Researcher: The target is a bacterial DUF4357 domain-containing protein, possibly just one domain of it, and the binder is a nanobody.

The target sequence is: MCKTFGYFVFSKPKDTVMICDDMLYFKNIMCKRVENGFLVLKGNEVARKYYDYVSSSVKKVIENAKVDDNGILLEDMFFASASSAGSFITGNSVNGLISWKNKSGINLKELI

The starting design is: EVQLVESGGGLVQAGGSLRLSCVASGIGSDLDYMAWYRQPPGNERDWVATIRGDRISYADSVKGRFTVSRDNAKNTLYLQMNSLEPEDTATYYCWDADNIIWGQGTLVTVSS

Structure prediction before any mutation:
């Protein structure tokens, strides 16, 4: 069952955006594909060291992320692109379209 | 070929306790990197706790009430749930992060 998010966008009383996506996996790290991006889910271990060539926008997200002493993400994090989500969890530059896969192992590139 | 089977779910009154078990079978299961998730009726699967090696992380909503433990001799992961609240009602799933596999779930219902 899909989870619905929404806010007023049109003249309708409520206009909802359904978050109705298969789970995506980068190895054992889980994210959820949503209408305009990707949610890296809390409970996943994320990188604690980042290469210098990782974009400044990803580094700012890292600085504000709630991560515990064990490297576990404590709240879901939204990313506009699969590559940014992948860079967040790995600390490296990644091609998100070939790195994120569904439960059957099919690359995200083949799902869009 | 790892399989995870959860058990120990049931009906319990608010304030009560339950102990869930997750028995792992198959070659390559050592319970090193495991997690508990739960799915309340009509809602998304939500993170409860993660154990990796000796390190344990808990979602804020369960800290102080839930305890994860591991018995490698029995190849079993436990979730001790104390001070249960109606909001803890969910199907509880075991996740093996190294083998990238879910269990089938066990239902916990907490009544007022």

How does the design sit?

Modeller: Every structure and outcome here is a prediction, and none rests on a binding measurement. Numbering is sequential along each chain, not by an antibody scheme.

In the binder's framework, Y37 and W102 rest on target M30, while W47 lies against target K42, G43, I72 and L74. Binder E44 and D46 form salt bridges with target K32 and K42, respectively. In CDR2, R52 pairs with target E45, and R55, I56 and S57 gather around the target's D68 to I72 loop. In CDR3, W95 meets target M30, and A97 and I100 meet target N28.

Researcher: What happens with Y to N at position 33, in CDR1, and S to D at position 57, in CDR2?

Modeller: Computed binding goes down sharply, and the candidate has no reliable pose. Binder Y33 only grazes target N28 and E45, but S57 hydrogen-bonds to target D68 and N70 and packs against I72. An aspartate there would face the acidic D68, so repulsion is plausible, though either mutation could contribute.

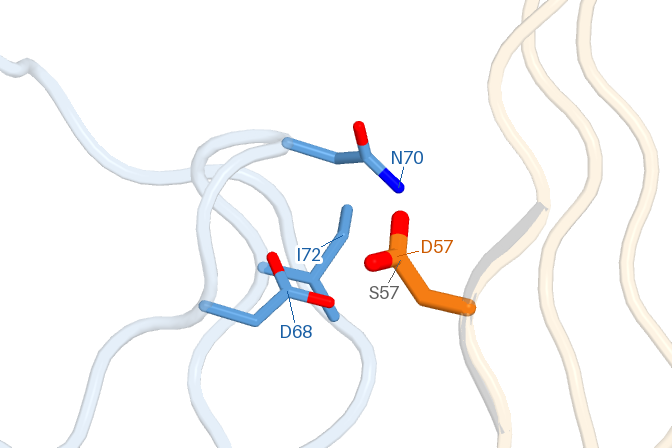
S to D at position 57, overlaid on the earlier pose near target D68, N70 and I72, with the old side chain gray, the new one orange and the target's residues blue. These views use one predicted model apiece and draw its polar contacts as dashes; the text follows the consensus of the predictions, so the two can differ.

Researcher: What about R to D at position 52, in CDR2, with I to R at position 100, in CDR3?

Modeller: There is a large drop in computed binding, with no dependable placement. Reversing the charge at binder position 52 would turn the salt bridge with target E45 into a repulsion. At position 100, a long, charged side chain replaces a hydrophobic one that lies against target N28. Both could be costly.

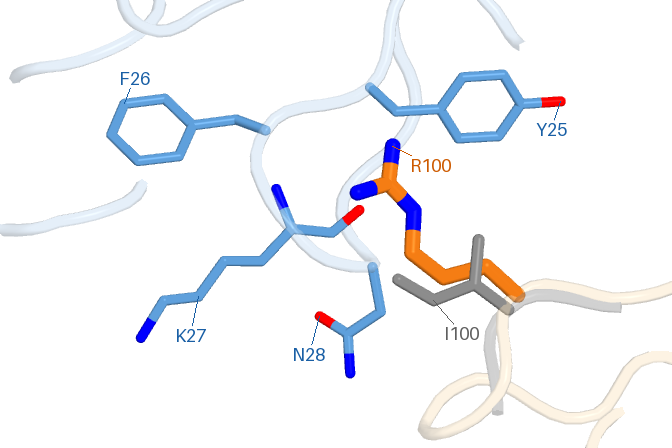
I to R at position 100, overlaid on the earlier pose near target Y25, F26, K27 and N28.

Researcher: And R to I at position 55, in CDR2, with A to I at position 97, in CDR3?

Modeller: Computed binding falls a long way. Binder I55 still touches target N70, and the arginine's positive charge near target R48 is gone. However, binder I56 and S57 lose their hydrogen bonds to N70, and position 97 loses its backbone hydrogen bond to target N28, though it still packs there. New hydrogen bonds from binder R52 to the N70 backbone and from binder D98 to N28 apparently do not compensate.

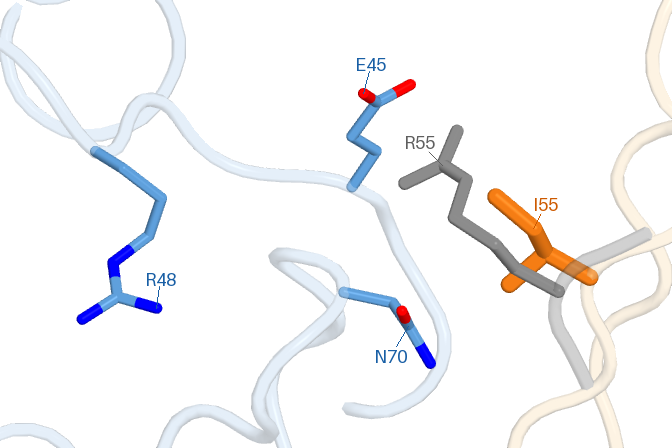
R to I at position 55, with target E45, R48 and N70.

Researcher: Suppose the mutations are R to H at position 55 and I to D at position 100.

Modeller: Computed binding goes down steeply, and no pose can be trusted. Histidine has less reach than the arginine lying against target N70. Aspartate brings a charge where isoleucine packs on target N28, and shielding a charge from water is expensive. Their effects cannot be separated.

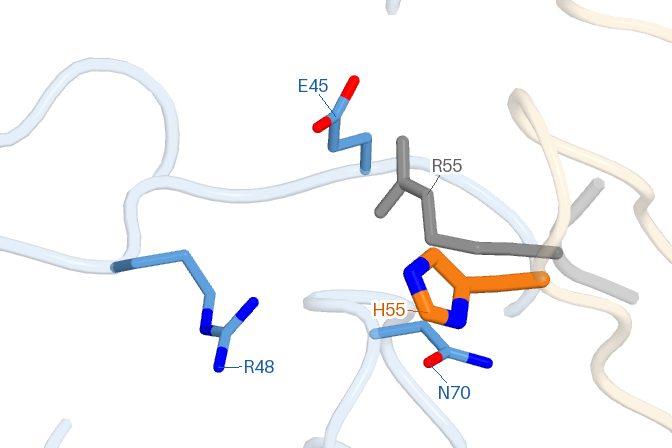
R to H at position 55, with target E45, R48 and N70.

Researcher: How does Y to F at position 33 fare with I to L at position 100?

Modeller: Computed binding stays about level, so the starting design remains the parent sequence, the one that mutations are made from. Binder F33, lacking tyrosine's hydroxyl, settles against target N28, and L100 keeps the isoleucine's contact with that residue. Binder A97 loses both its hydrogen bond and its packing there, so gains and losses may cancel.

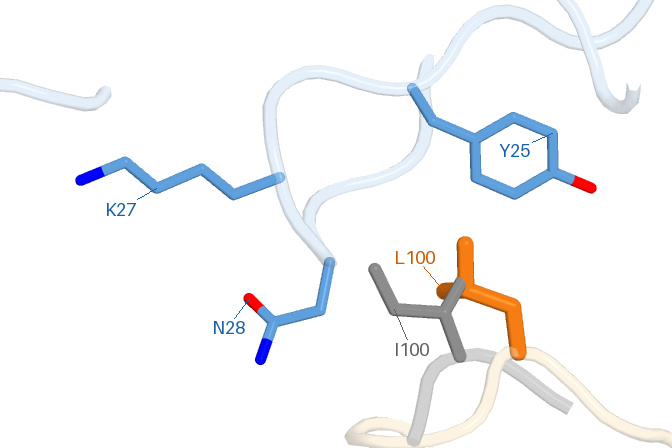
I to L at position 100, with target Y25, K27 and N28.

Researcher: What about I to L at both position 56, in CDR2, and position 100?

Modeller: Computed binding goes up, and this candidate becomes the parent sequence. Binder L56 keeps the hydrogen bond to target N70, which uses the binder's backbone. L100 now reaches target Y25 as well as N28, and an aromatic ring is a good partner for leucine. Binder D60 gains a salt bridge with target K66, while A97 loosens from N28. The added packing may help, but L100 brings no gain alongside F33, so it cannot take sole credit.

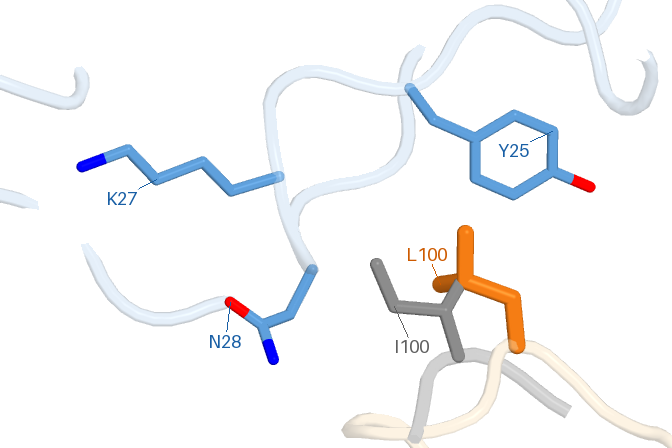
I to L at position 100, with target Y25, K27 and N28.

Researcher: From that parent sequence, what do Y to N at position 33 and L to E at position 100 do?

Modeller: They send computed binding down. Binder Y33 packs on target N28 in this parent sequence, whereas N33 has no lasting contact. E100 only brushes target Y25 and N28, probably because a carboxylate prefers water to the surface that leucine covers.

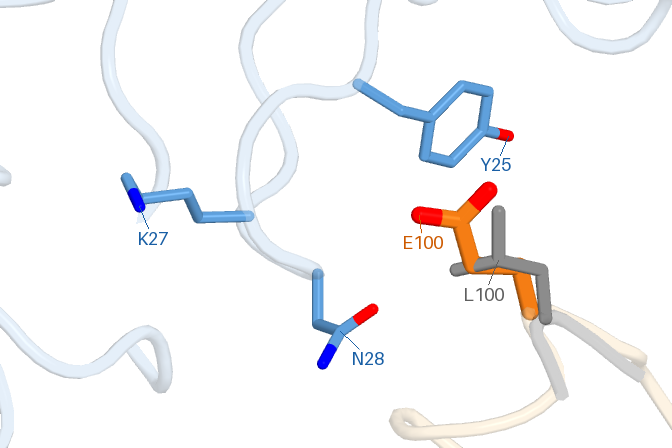
L to E at position 100, with target Y25, K27 and N28.

Researcher: Take S to M at position 57, with D to R at position 98, in CDR3.

Modeller: Computed binding drops heavily, leaving no credible pose. Binder D98 hardly meets target N28, so its charge reversal has little direct contact to disrupt. Methionine is bulkier than serine and lacks the hydroxyl suited to target D68 and N70, making it the likelier cause.

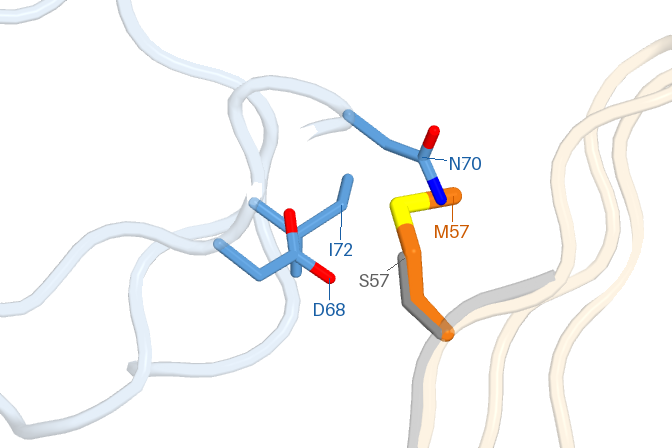
S to M at position 57, overlaid on the earlier pose near target D68, N70 and I72.

Researcher: And Y to Q at position 33, with S to Y at position 57?

Modeller: The loss in computed binding is large, and the placement is uncertain. Glutamine removes the binder ring that rests on target N28. Tyrosine at position 57 offers a hydroxyl, but on a long, rigid side chain that probably cannot fit where serine meets target D68, N70 and I72.

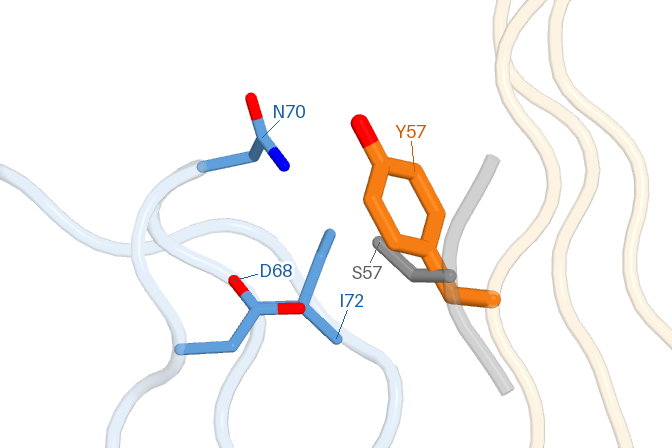
S to Y at position 57, with target D68, N70 and I72.

Researcher: What follows from S to R at position 57 and L to R at position 100?

Modeller: Computed binding goes far down, without a convincing pose. Arginine at binder position 57 could in principle pair with target D68, but it may be too long for serine's place. The other mutation gives up leucine's packing on target Y25 and N28, which clouds the attribution.

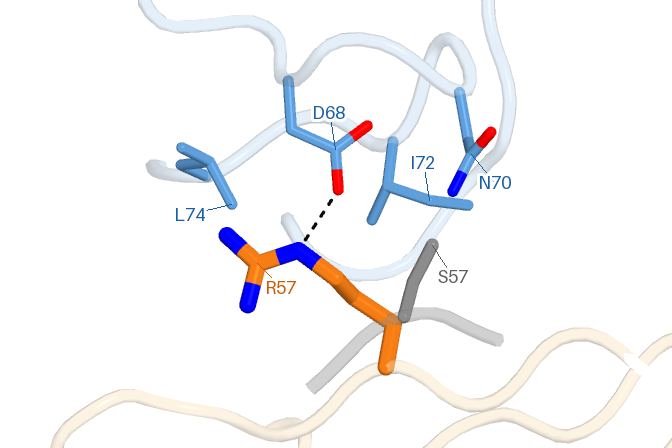
S to R at position 57, with target D68, N70, I72 and L74.

Researcher: Within CDR3, what about W to Y at position 95 and D to P at position 98?

Modeller: This candidate shows a steep fall in computed binding. Binder W95 spans target Y25 and M30 in the parent sequence, but the smaller Y95 keeps only M30. P98 skims target N28 as aspartate does, although proline could constrain the loop. The binder's D60 salt bridge with target K66 disappears. Binder Y33 and T50 gain hydrogen bonds to the target backbone at E45 and G43, respectively, seemingly too little to offset the losses.

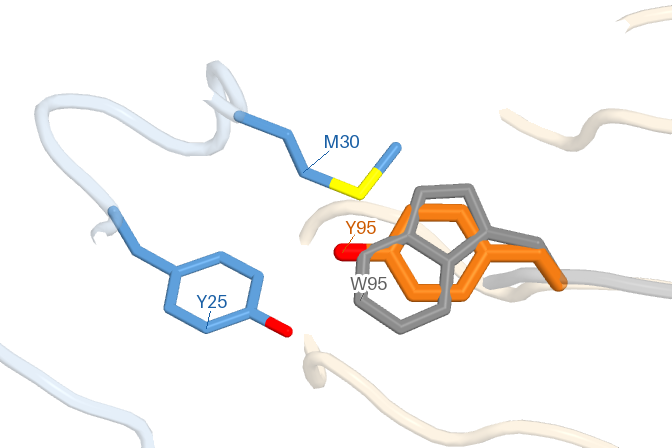
W to Y at position 95, with the old binder overlaid on the new pose near target Y25 and M30.

Researcher: How about R to Y at position 55, with D to T at position 98?

Modeller: Computed binding goes down. Binder Y55 lies against target N70 as arginine does, and T98 remains marginal to target N28. With so little difference, the contacts do not explain the decline.

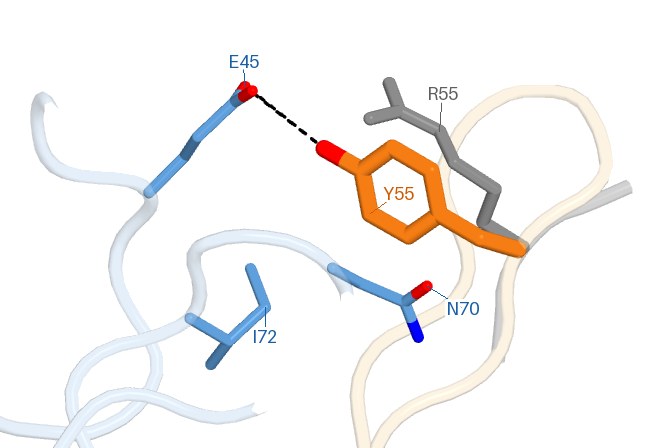
R to Y at position 55, with target E45, N70 and I72.

Researcher: What happens with Y to Q at position 33 and S to K at position 57?

Modeller: Computed binding is much lower, and the binder finds no reliable placement. It gives up both the ring against target N28 and the serine against target D68, N70 and I72. Lysine complements the charge of D68, but the pattern at position 57 suggests that small size and hydrogen-bond geometry matter more.

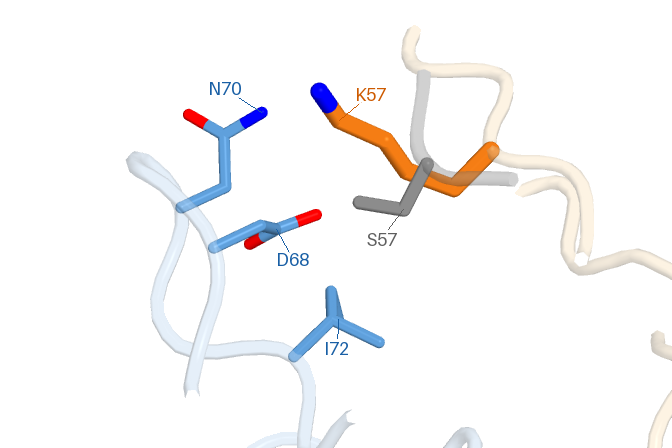
S to K at position 57, with target D68, N70 and I72.

Researcher: And Y to S at position 33, with Y to G at position 58, in CDR2?

Modeller: Computed binding is essentially unchanged, and the parent sequence stays. Binder S33 lets go of target N28, while position 58 only grazes target L74 before and after. Binder T50 gains a hydrogen bond to the target G43 backbone and A97 packs on N28, but the D60 bridge to target K66 is lost. Both tyrosines appear dispensable, which points toward position 57 in the candidates that change both 33 and 57.

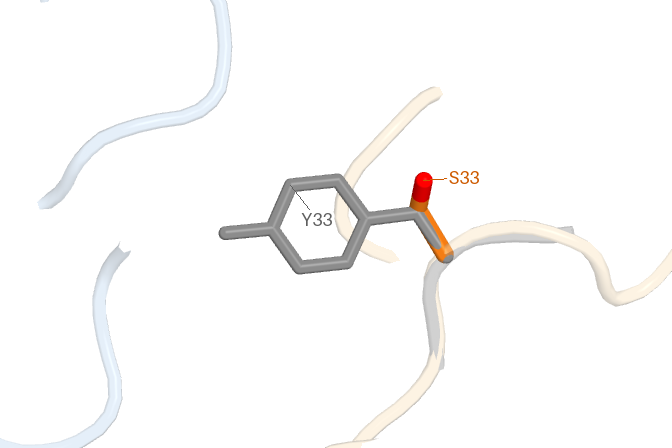
Y to S at position 33, with the old binder overlaid on the new pose and no target residue near enough to draw.

Researcher: What about Y to F at position 33, together with R to Y at position 55?

Modeller: Down goes computed binding. Binder F33 makes only slight contact with target N28, Y55 still rests on target N70, and the D60 bridge to target K66 is absent. Since F33 is tolerated in another candidate and both Y55 candidates decline, suspicion falls on replacing the arginine.

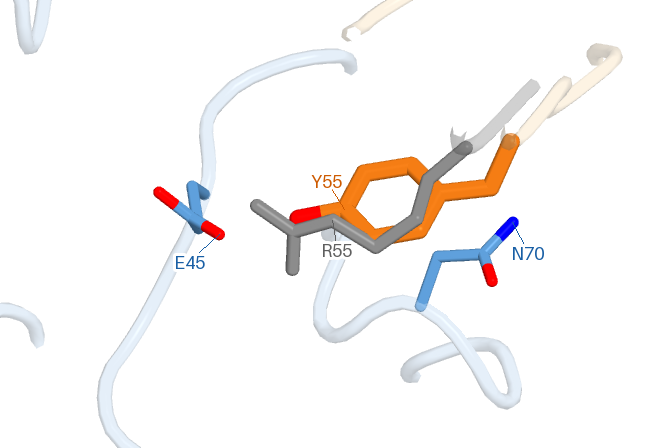
R to Y at position 55, with target E45 and N70.

Researcher: Consider R to K at position 52, with A to T at position 97.

Modeller: Computed binding goes up, and both mutations join the parent sequence. Binder K52 preserves the positive charge and the salt bridge with target E45. T97 packs against target N28, which alanine scarcely reaches in the previous parent sequence. That closer fit may contribute, though neither mutation is isolated. The gain comes despite losing the D60 bridge to target K66.

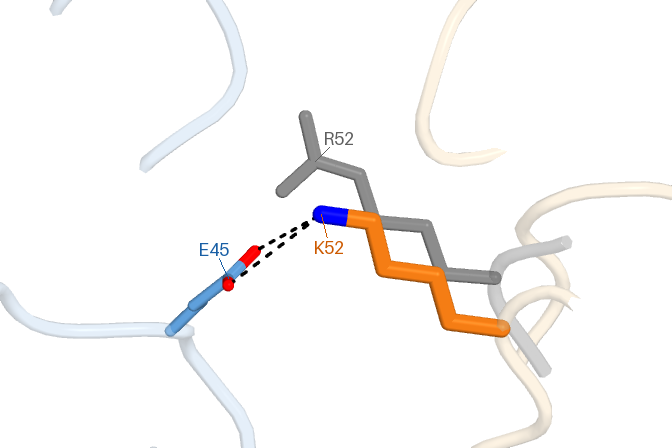
R to K at position 52, with target E45.

Researcher: Which design is best overall?

Modeller: That candidate, which carries K52, L56, T97 and L100. Its computed binding is above the starting design's, and its interface is predicted with confidence.

Its sequence is: EVQLVESGGGLVQAGGSLRLSCVASGIGSDLDYMAWYRQPPGNERDWVATIKGDRLSYADSVKGRFTVSRDNAKNTLYLQMNSLEPEDTATYYCWDTDNLIWGQGTLVTVSS

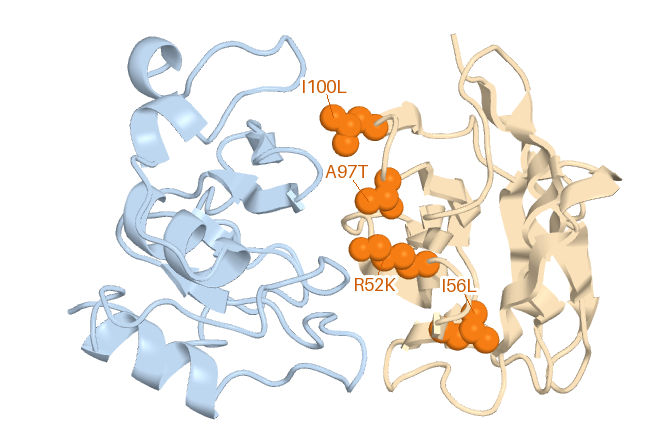
The whole final complex, with the target pale blue, the binder pale orange and the side chains that differ from the start as orange spheres.

Researcher: What does this target want from a binder?

Modeller: The predictions favor a small hydrogen-bonding serine at binder position 57, facing target D68, N70 and I72. Beside it, they favor R55, which packs on and hydrogen-bonds to N70 in the final design, and L56, whose backbone also bonds to N70. A positive side chain at position 52 suits target E45. In CDR3, they favor the broad ring of W95 across target Y25 and M30, hydrophobic L100 against Y25 and N28, and a modestly sized threonine at 97 against N28.

The framework supplies aromatic packing through Y37, W47 and W102, and acidic partners for target lysines through E44 and D46, although no candidate varies these. Binder positions 33 and 58 look more forgiving, and the D60 salt bridge seems optional.

The predictions argue against bulk or charge at binder position 57, charge at 100, an acid at 52, replacing R55 and shrinking W95. Each of those lessons is an inference, because every candidate carries paired mutations.